# Nanobody design against a catechol 2,3-dioxygenase-like enzyme

The target was a catechol 2,3-dioxygenase-like lactoylglutathione lyase family enzyme.

Target sequence: MSRLTLTGVNIGAPDPHALAAFYAALLGWEISREEEHDVYLSPPDGGPRTLSFQREEGFRPPVWPARPGGQQMMMHLEVMVDDLEAAVARAVSLGATVADFQPQDDVRVCLDPAGHPFCLWLGELSA

Starting nanobody, numbered sequentially along the chain: DVQLVESGGGLVQPGGSLRLSCAASESISSWYLVAWYRQGPGEQRELVAVIFSSGKTYYADSVKGRFTISRDNAKNMVYLLMSNLRPEDTAVYYCNRDRPEPWGQGTQVTVSS

All structures and binding effects described here were computed, and none was measured.

## The CDR loops and the target's helix

The first mutant combined K56R/P100S. In CDR2, Lys56 had formed a salt bridge with the target's Glu85, while Pro100 in CDR3 had rested against target Thr97. The pair was predicted to strengthen binding and was carried forward. Arg56 lay against Glu85 and bridged to target Asp83, whereas Ser100 made no lasting contact. Binder Arg99 gained a hydrogen bond to the backbone of target Val92, and binder Asp98 lost its backbone bond to target Val98. Arginine's broad charged group may have suited the acidic patch, though the two effects were not separated here.

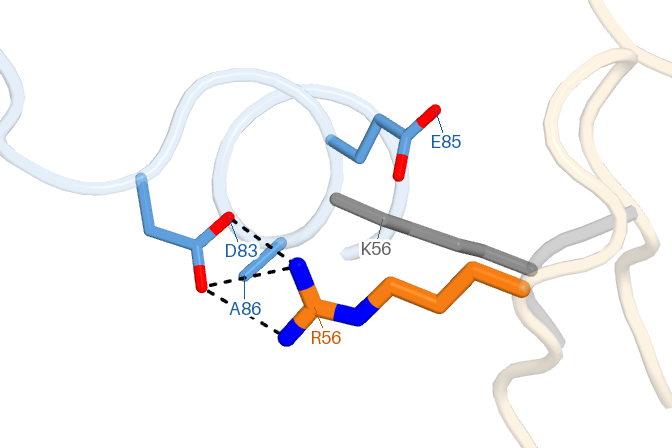
K56R is shown with the old side chain in gray, the new one in orange, and target Asp83, Glu85 and Ala86 in blue. Each close-up shows one of several predicted models, with close polar atoms joined by dashes; the text counts only contacts that most of the models share.

S54Y/Y58H changed a serine that hydrogen-bonded to target Glu85 and a tyrosine that leaned on target Ala89. The mutant came out far behind the best design so far in the prediction. It could not be placed reliably on the target. Crowding at position 54 was one possible cause, but either substitution could have been responsible.

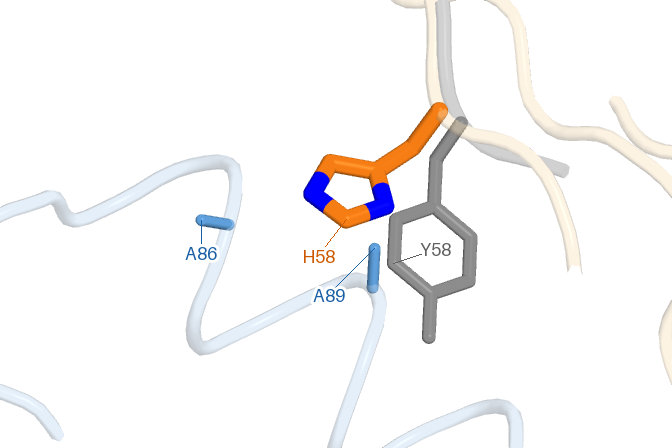
Y58H is shown beside target Ala86 and Ala89.

W31I/V34M altered two CDR1 residues, neither in steady contact with the target. The change was computed to be favorable, and both substitutions were kept. The new side chains also stayed off the target, but CDR3 contacts shifted: binder Asp98 met target Thr97 and hydrogen-bonded to the Val98 backbone, while binder Arg99 left Thr97 and bonded to the backbone of target Ser93. The benefit was presumably indirect, perhaps through loop positioning.

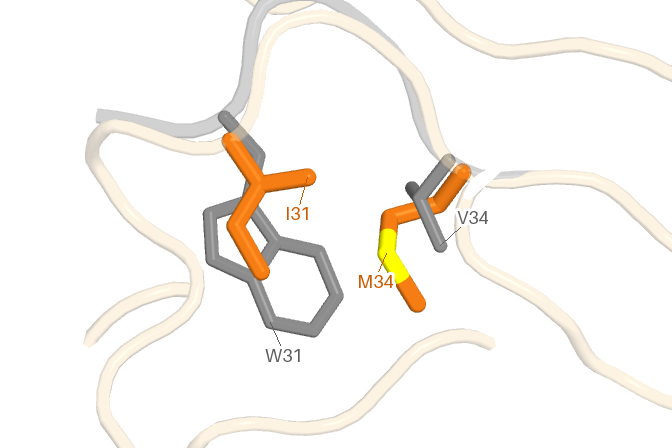
W31I/V34M is shown with no target residue close enough to draw.

In Y58R/R97P, the original tyrosine had covered target Glu85, Ala86 and Ala89 and hydrogen-bonded to the Ala86 backbone, while the arginine had only grazed target Asp100. This pair was predicted to be severely damaging. No dependable complex emerged. A charge may have suited the alanine surface poorly, or proline may have distorted CDR3.

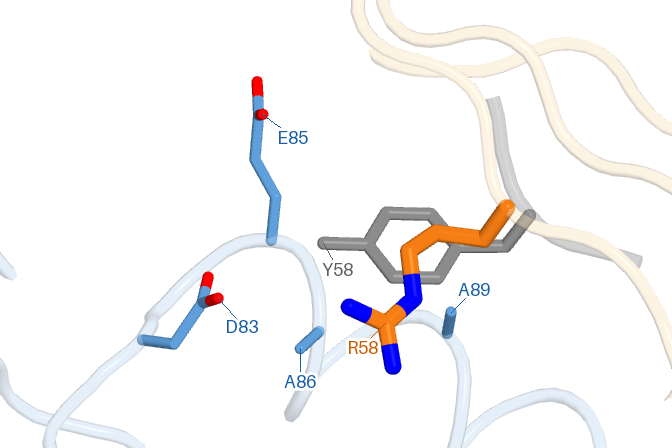
Y58R appears with target Asp83, Glu85, Ala86 and Ala89.

S100H replaced a CDR3 serine that had no stable partner on the target. It was computed to be unfavorable. Histidine found no partner either. Despite added packing elsewhere, binder Arg99 lost its hydrogen bond to the backbone of target Ser93, which may have mattered more.

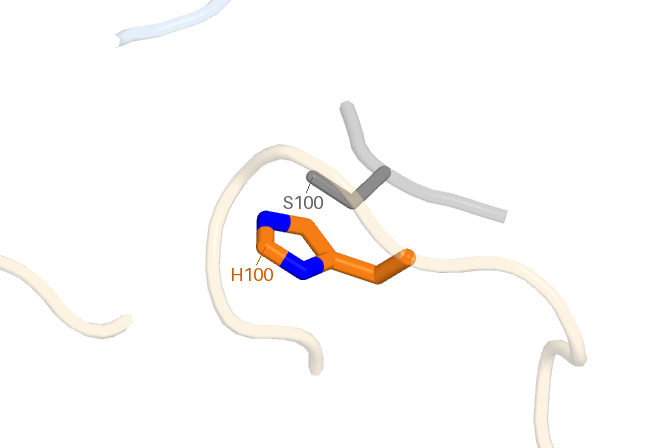
S100H is shown with no target residue within drawing range.

## Around target Glu85, Val88 and Ala89

F52N exchanged the CDR2 phenylalanine that sat against target Glu85, Val88 and Ala89. The substitution was predicted to weaken binding greatly. The nanobody's position became uncertain, suggesting that a small polar amide could not replace the ring on this largely nonpolar stretch of helix.

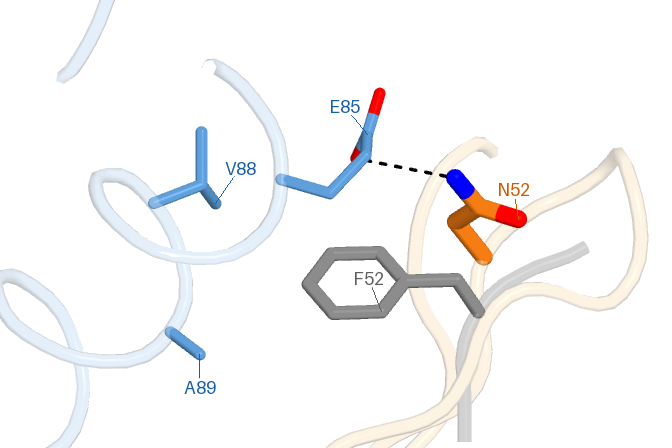
F52N is drawn with target Glu85, Val88 and Ala89.

S54R put arginine in place of the serine hydrogen-bonded to target Glu85. It came out behind in the prediction. Arg54 made a salt bridge with Glu85, but binder Arg99 again lost its bond to target Ser93. With binder Arg56 already beside that glutamate, another long cation may have added little and disturbed the fit.

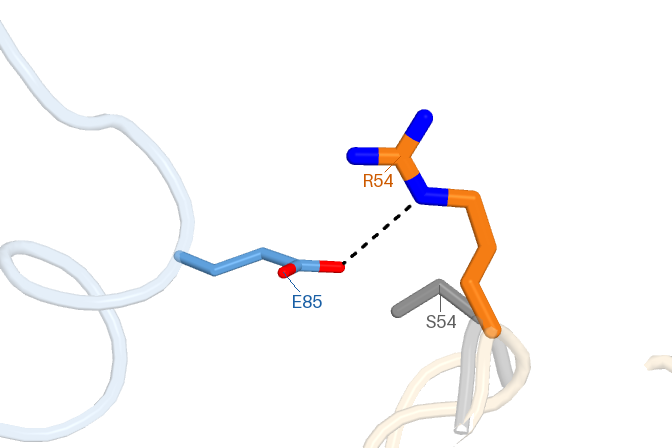
S54R is shown next to target Glu85.

Y32E/R97Y replaced the CDR1 tyrosine lying against target Val88 and Arg108, along with the arginine that brushed target Asp100. The combination was computed to be highly unfavorable. Glu32 formed a salt bridge with Arg108 but left Val88, and Tyr97 had no steady contact. Binder Arg56 also lost a salt bridge to target Glu85, and binder Arg99 its bond to Ser93. The new charge pair apparently could not repay these losses.

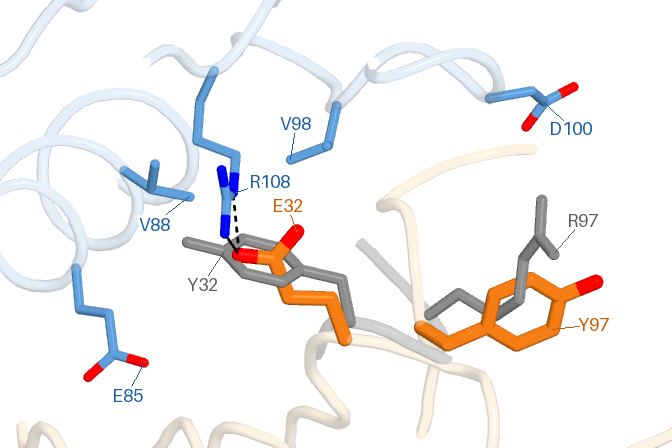
Y32E/R97Y is shown among target Glu85, Val88, Val98, Asp100 and Arg108.

Y32F/D98Y changed the same tyrosine together with Asp98, which touched target Thr97 and hydrogen-bonded to the backbone of target Val98. Predicted binding weakened sharply. The mutant had no trustworthy bound arrangement, so the missing hydroxyl at position 32 could not be judged apart from the bulky ring at 98.

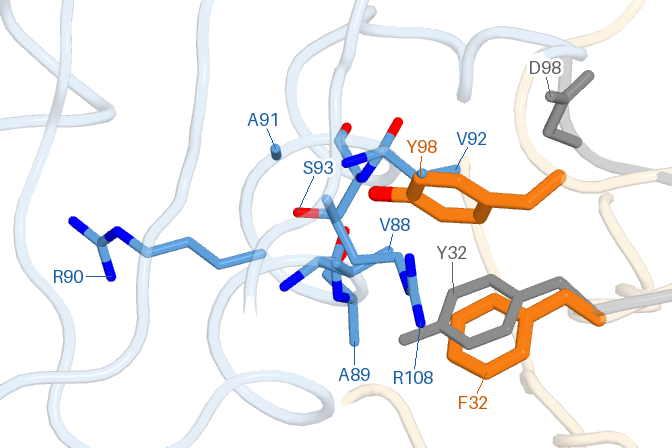
Y32F/D98Y is laid onto the earlier design's pose, with target Val88 through Ser93 and Arg108.

Y58P/R99T removed the tyrosine over target Glu85, Ala86 and Ala89, and the arginine that touched target Gly95 and bonded to the Val92 and Ser93 backbones. This mutant fell far behind in the prediction. Pro58 scarcely reached Ala89, and Thr99 bonded to the backbone of target Ala96 instead. Lost packing and lost hydrogen bonds at the helix end could both have contributed.

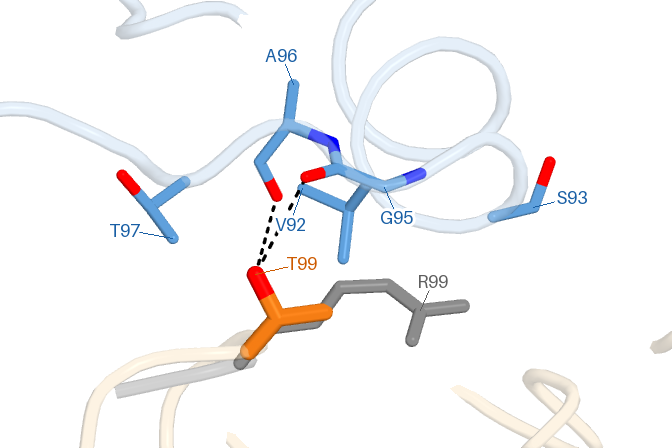
R99T appears with target Val92, Ser93, Gly95, Ala96 and Thr97.

Y58I changed only that tyrosine, with its helix contacts and its hydrogen bond to the backbone of target Ala86. It was predicted to be advantageous, and the mutant became the best design so far. Ile58 nestled against target Ala86 and Ala89 without the hydrogen bond or the Glu85 contact. A compact, branched hydrocarbon probably matched the two alanine methyl groups better than the ring had.

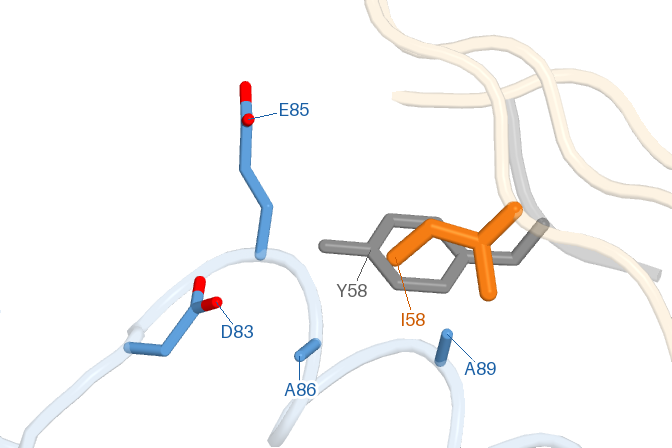
Y58I is drawn with target Asp83, Glu85, Ala86 and Ala89.

## Target Arg108 and the acidic patch

Y32R substituted the tyrosine that contacted target Val88 and Arg108. It was predicted to be very damaging. Arg32 reached target Gln102, gave up Val88 and put a positive charge near Arg108. Repulsion and lost nonpolar packing were the likely causes.

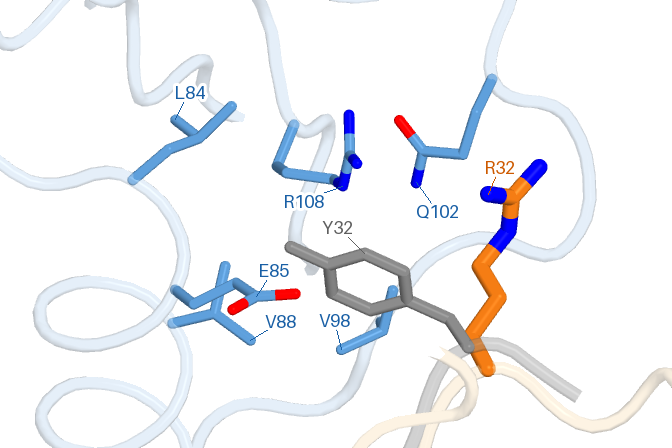
Y32R is shown with nearby target residues, including Val88, Gln102 and Arg108.

Y32D/L33V paired another replacement of that tyrosine with shortening of a leucine that lightly touched target Val88, Val92 and Val98. The mutant came out behind in the prediction. Asp32 bridged to target Arg108 but sat near the like charge of target Glu85, while Val33 kept only faint contact with Val88 and Val98. With opposite target charges flanking position 32, either sign seemed liable to meet repulsion.

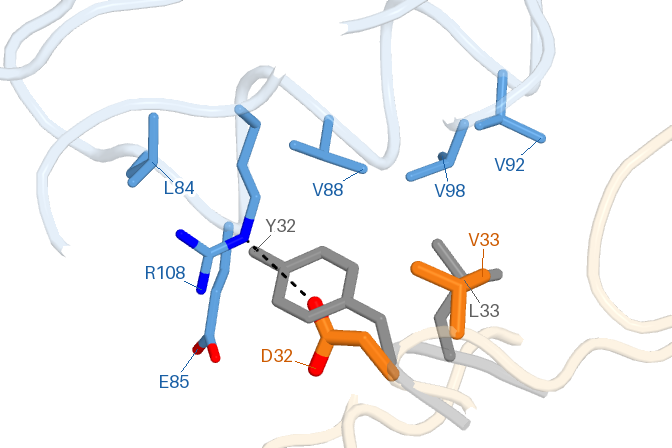
Y32D/L33V appears with target Leu84, Glu85, Val88, Val92, Val98 and Arg108.

R56I replaced the arginine that by then formed salt bridges with both Asp83 and Glu85 of the target. The result was computed to be strongly unfavorable. No reliable binding geometry remained, consistent with the acidic patch needing a positive partner.

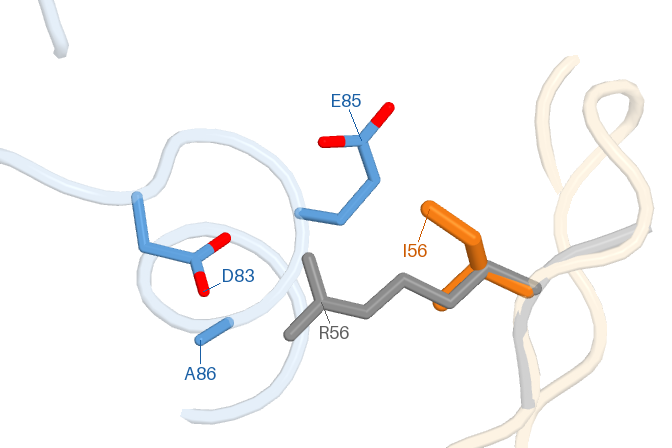
R56I is shown beside target Asp83, Glu85 and Ala86.

Y32S/I58L altered the tyrosine against target Val88 and Arg108 and the isoleucine against target Ala86 and Ala89. Together they were predicted to weaken binding substantially. Ser32 merely skimmed target Val98, and Leu58 retained Ala86 alone. Reduced packing at either site could have explained the drop.

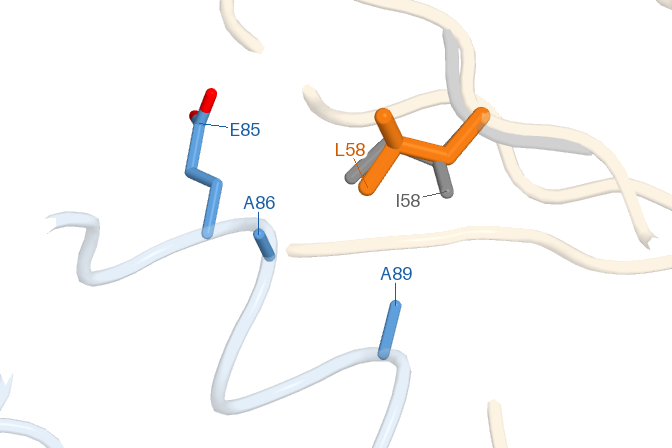
I58L is drawn with target Glu85, Ala86 and Ala89.

## The target's Thr97 loop and helix face

S100T modified a serine in marginal contact with target Thr97. It was predicted to be tolerated, with essentially no change, and was not adopted. Thr100 made no persistent contact, so its extra methyl group probably had little to act on.

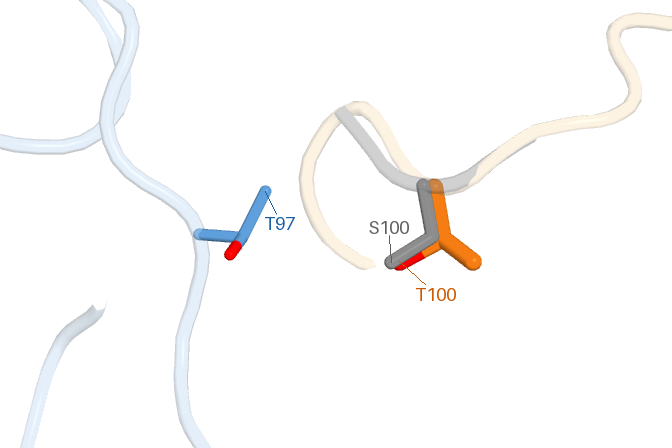
S100T is shown near target Thr97.

Y32L/S54A replaced the ring against target Val88 and Arg108 and removed the hydroxyl bonded to target Glu85. The pair was computed to be unfavorable. Leu32 kept only Arg108, and Ala54 hardly reached Glu85. Both the lost Val88 packing and the lost hydrogen bond were plausible costs.

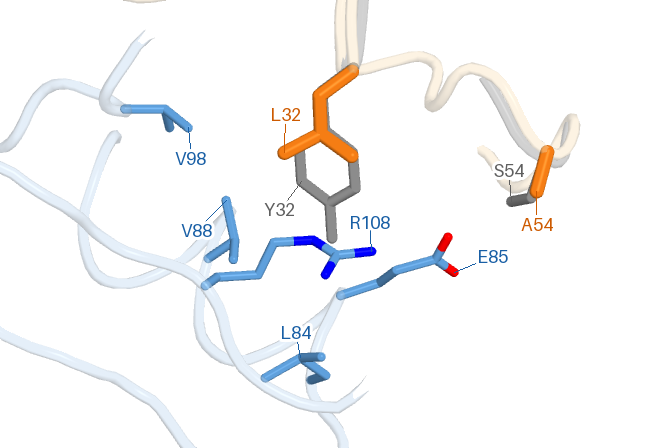
Y32L/S54A appears with target Leu84, Glu85, Val88, Val98 and Arg108.

V50I/F52Y enlarged a valine that just reached target Ala89 and a phenylalanine seated on target Glu85 and Val88. The prediction put this mutant far behind. Ile50 made fuller contact with Ala89, and Tyr52 stayed against Glu85 and hydrogen-bonded to the Glu85 and Ala89 backbones, but lost Val88. Taken with F52N, this suggested that position 52 disfavored polar groups, although Ile50 may have shared the blame.

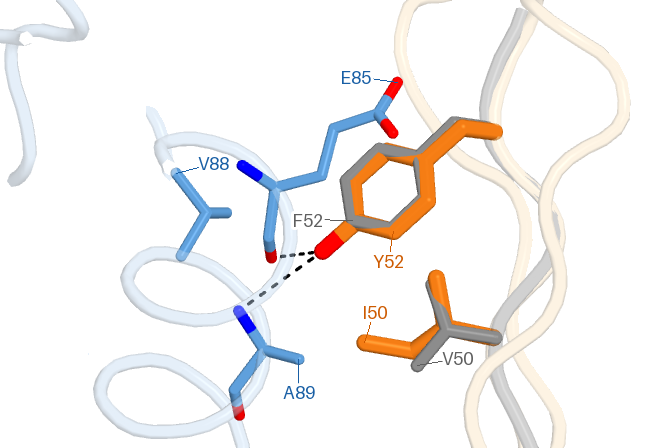
V50I/F52Y is shown with target Glu85, Val88 and Ala89.

R56K restored the starting lysine in place of the arginine bridging target Asp83 and Glu85. The reversion was predicted to weaken binding. Lys56 still touched Glu85 but formed a salt bridge only with Asp83. Arginine's wider guanidinium group was probably better able to span both carboxylates.

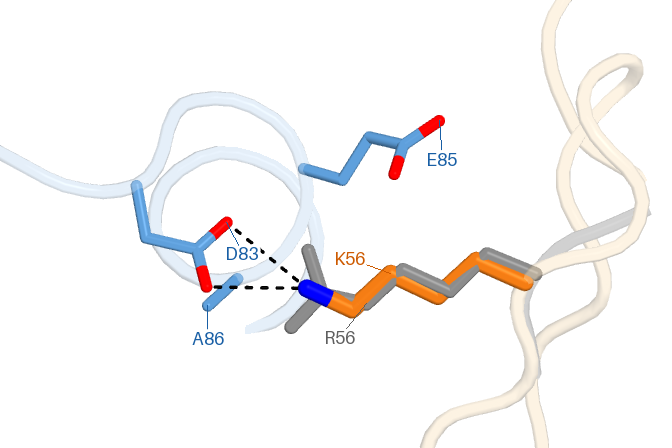
R56K is drawn beside target Asp83, Glu85 and Ala86.

## The whole interface

The best design overall carried W31I/V34M/K56R/Y58I/P100S. It came out far ahead of the starting nanobody in the prediction, with a confidently modelled interface.

Final sequence: DVQLVESGGGLVQPGGSLRLSCAASESISSIYLMAWYRQGPGEQRELVAVIFSSGRTIYADSVKGRFTISRDNAKNMVYLLMSNLRPEDTAVYYCNRDRSEPWGQGTQVTVSS

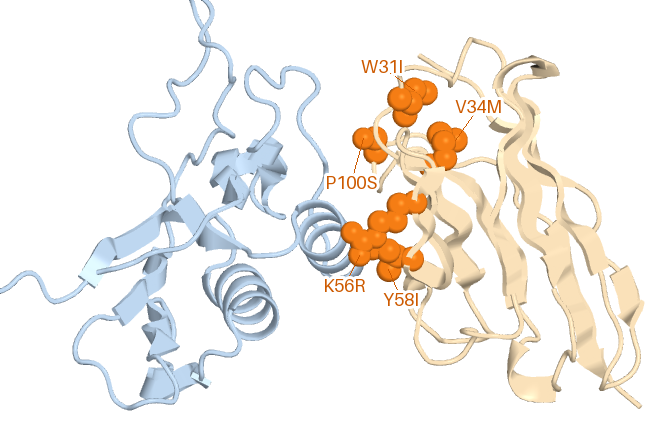
The whole final complex is shown with the target in pale blue, the binder in pale orange, and side chains that differ from the start as orange spheres.

The predictions favored a binder that covered the target's helix with nonpolar side chains and met its acidic edge with polar ones. In CDR2, that meant phenylalanine at 52 against target Val88, isoleucine at 58 over Ala86 and Ala89, a small hydrogen-bonding serine at 54 beside Glu85, and arginine at 56 spanning Asp83 and Glu85. In CDR1, tyrosine at 32 covered target Val88 and Arg108. Every mutant lacking it fell behind, though only Y32R tested that position alone.

Farther along, framework Tyr37 and Leu47 contacted target Val92. Binder Asp98 and Arg99 hydrogen-bonded to the target's backbone, and binder Arg97 paired with target Asp100. These CDR3 residues looked worth preserving, although each was changed only alongside another substitution. Ile31 and Met34 helped as a pair, and serine or threonine sufficed at 100.

The predictions argued against charge at binder position 32, polarity at 52, bulk at 54 and loss of arginine at 56. They also gave no reward to mutants that gained a salt bridge or hydrogen bond while surrendering packing against target Val88.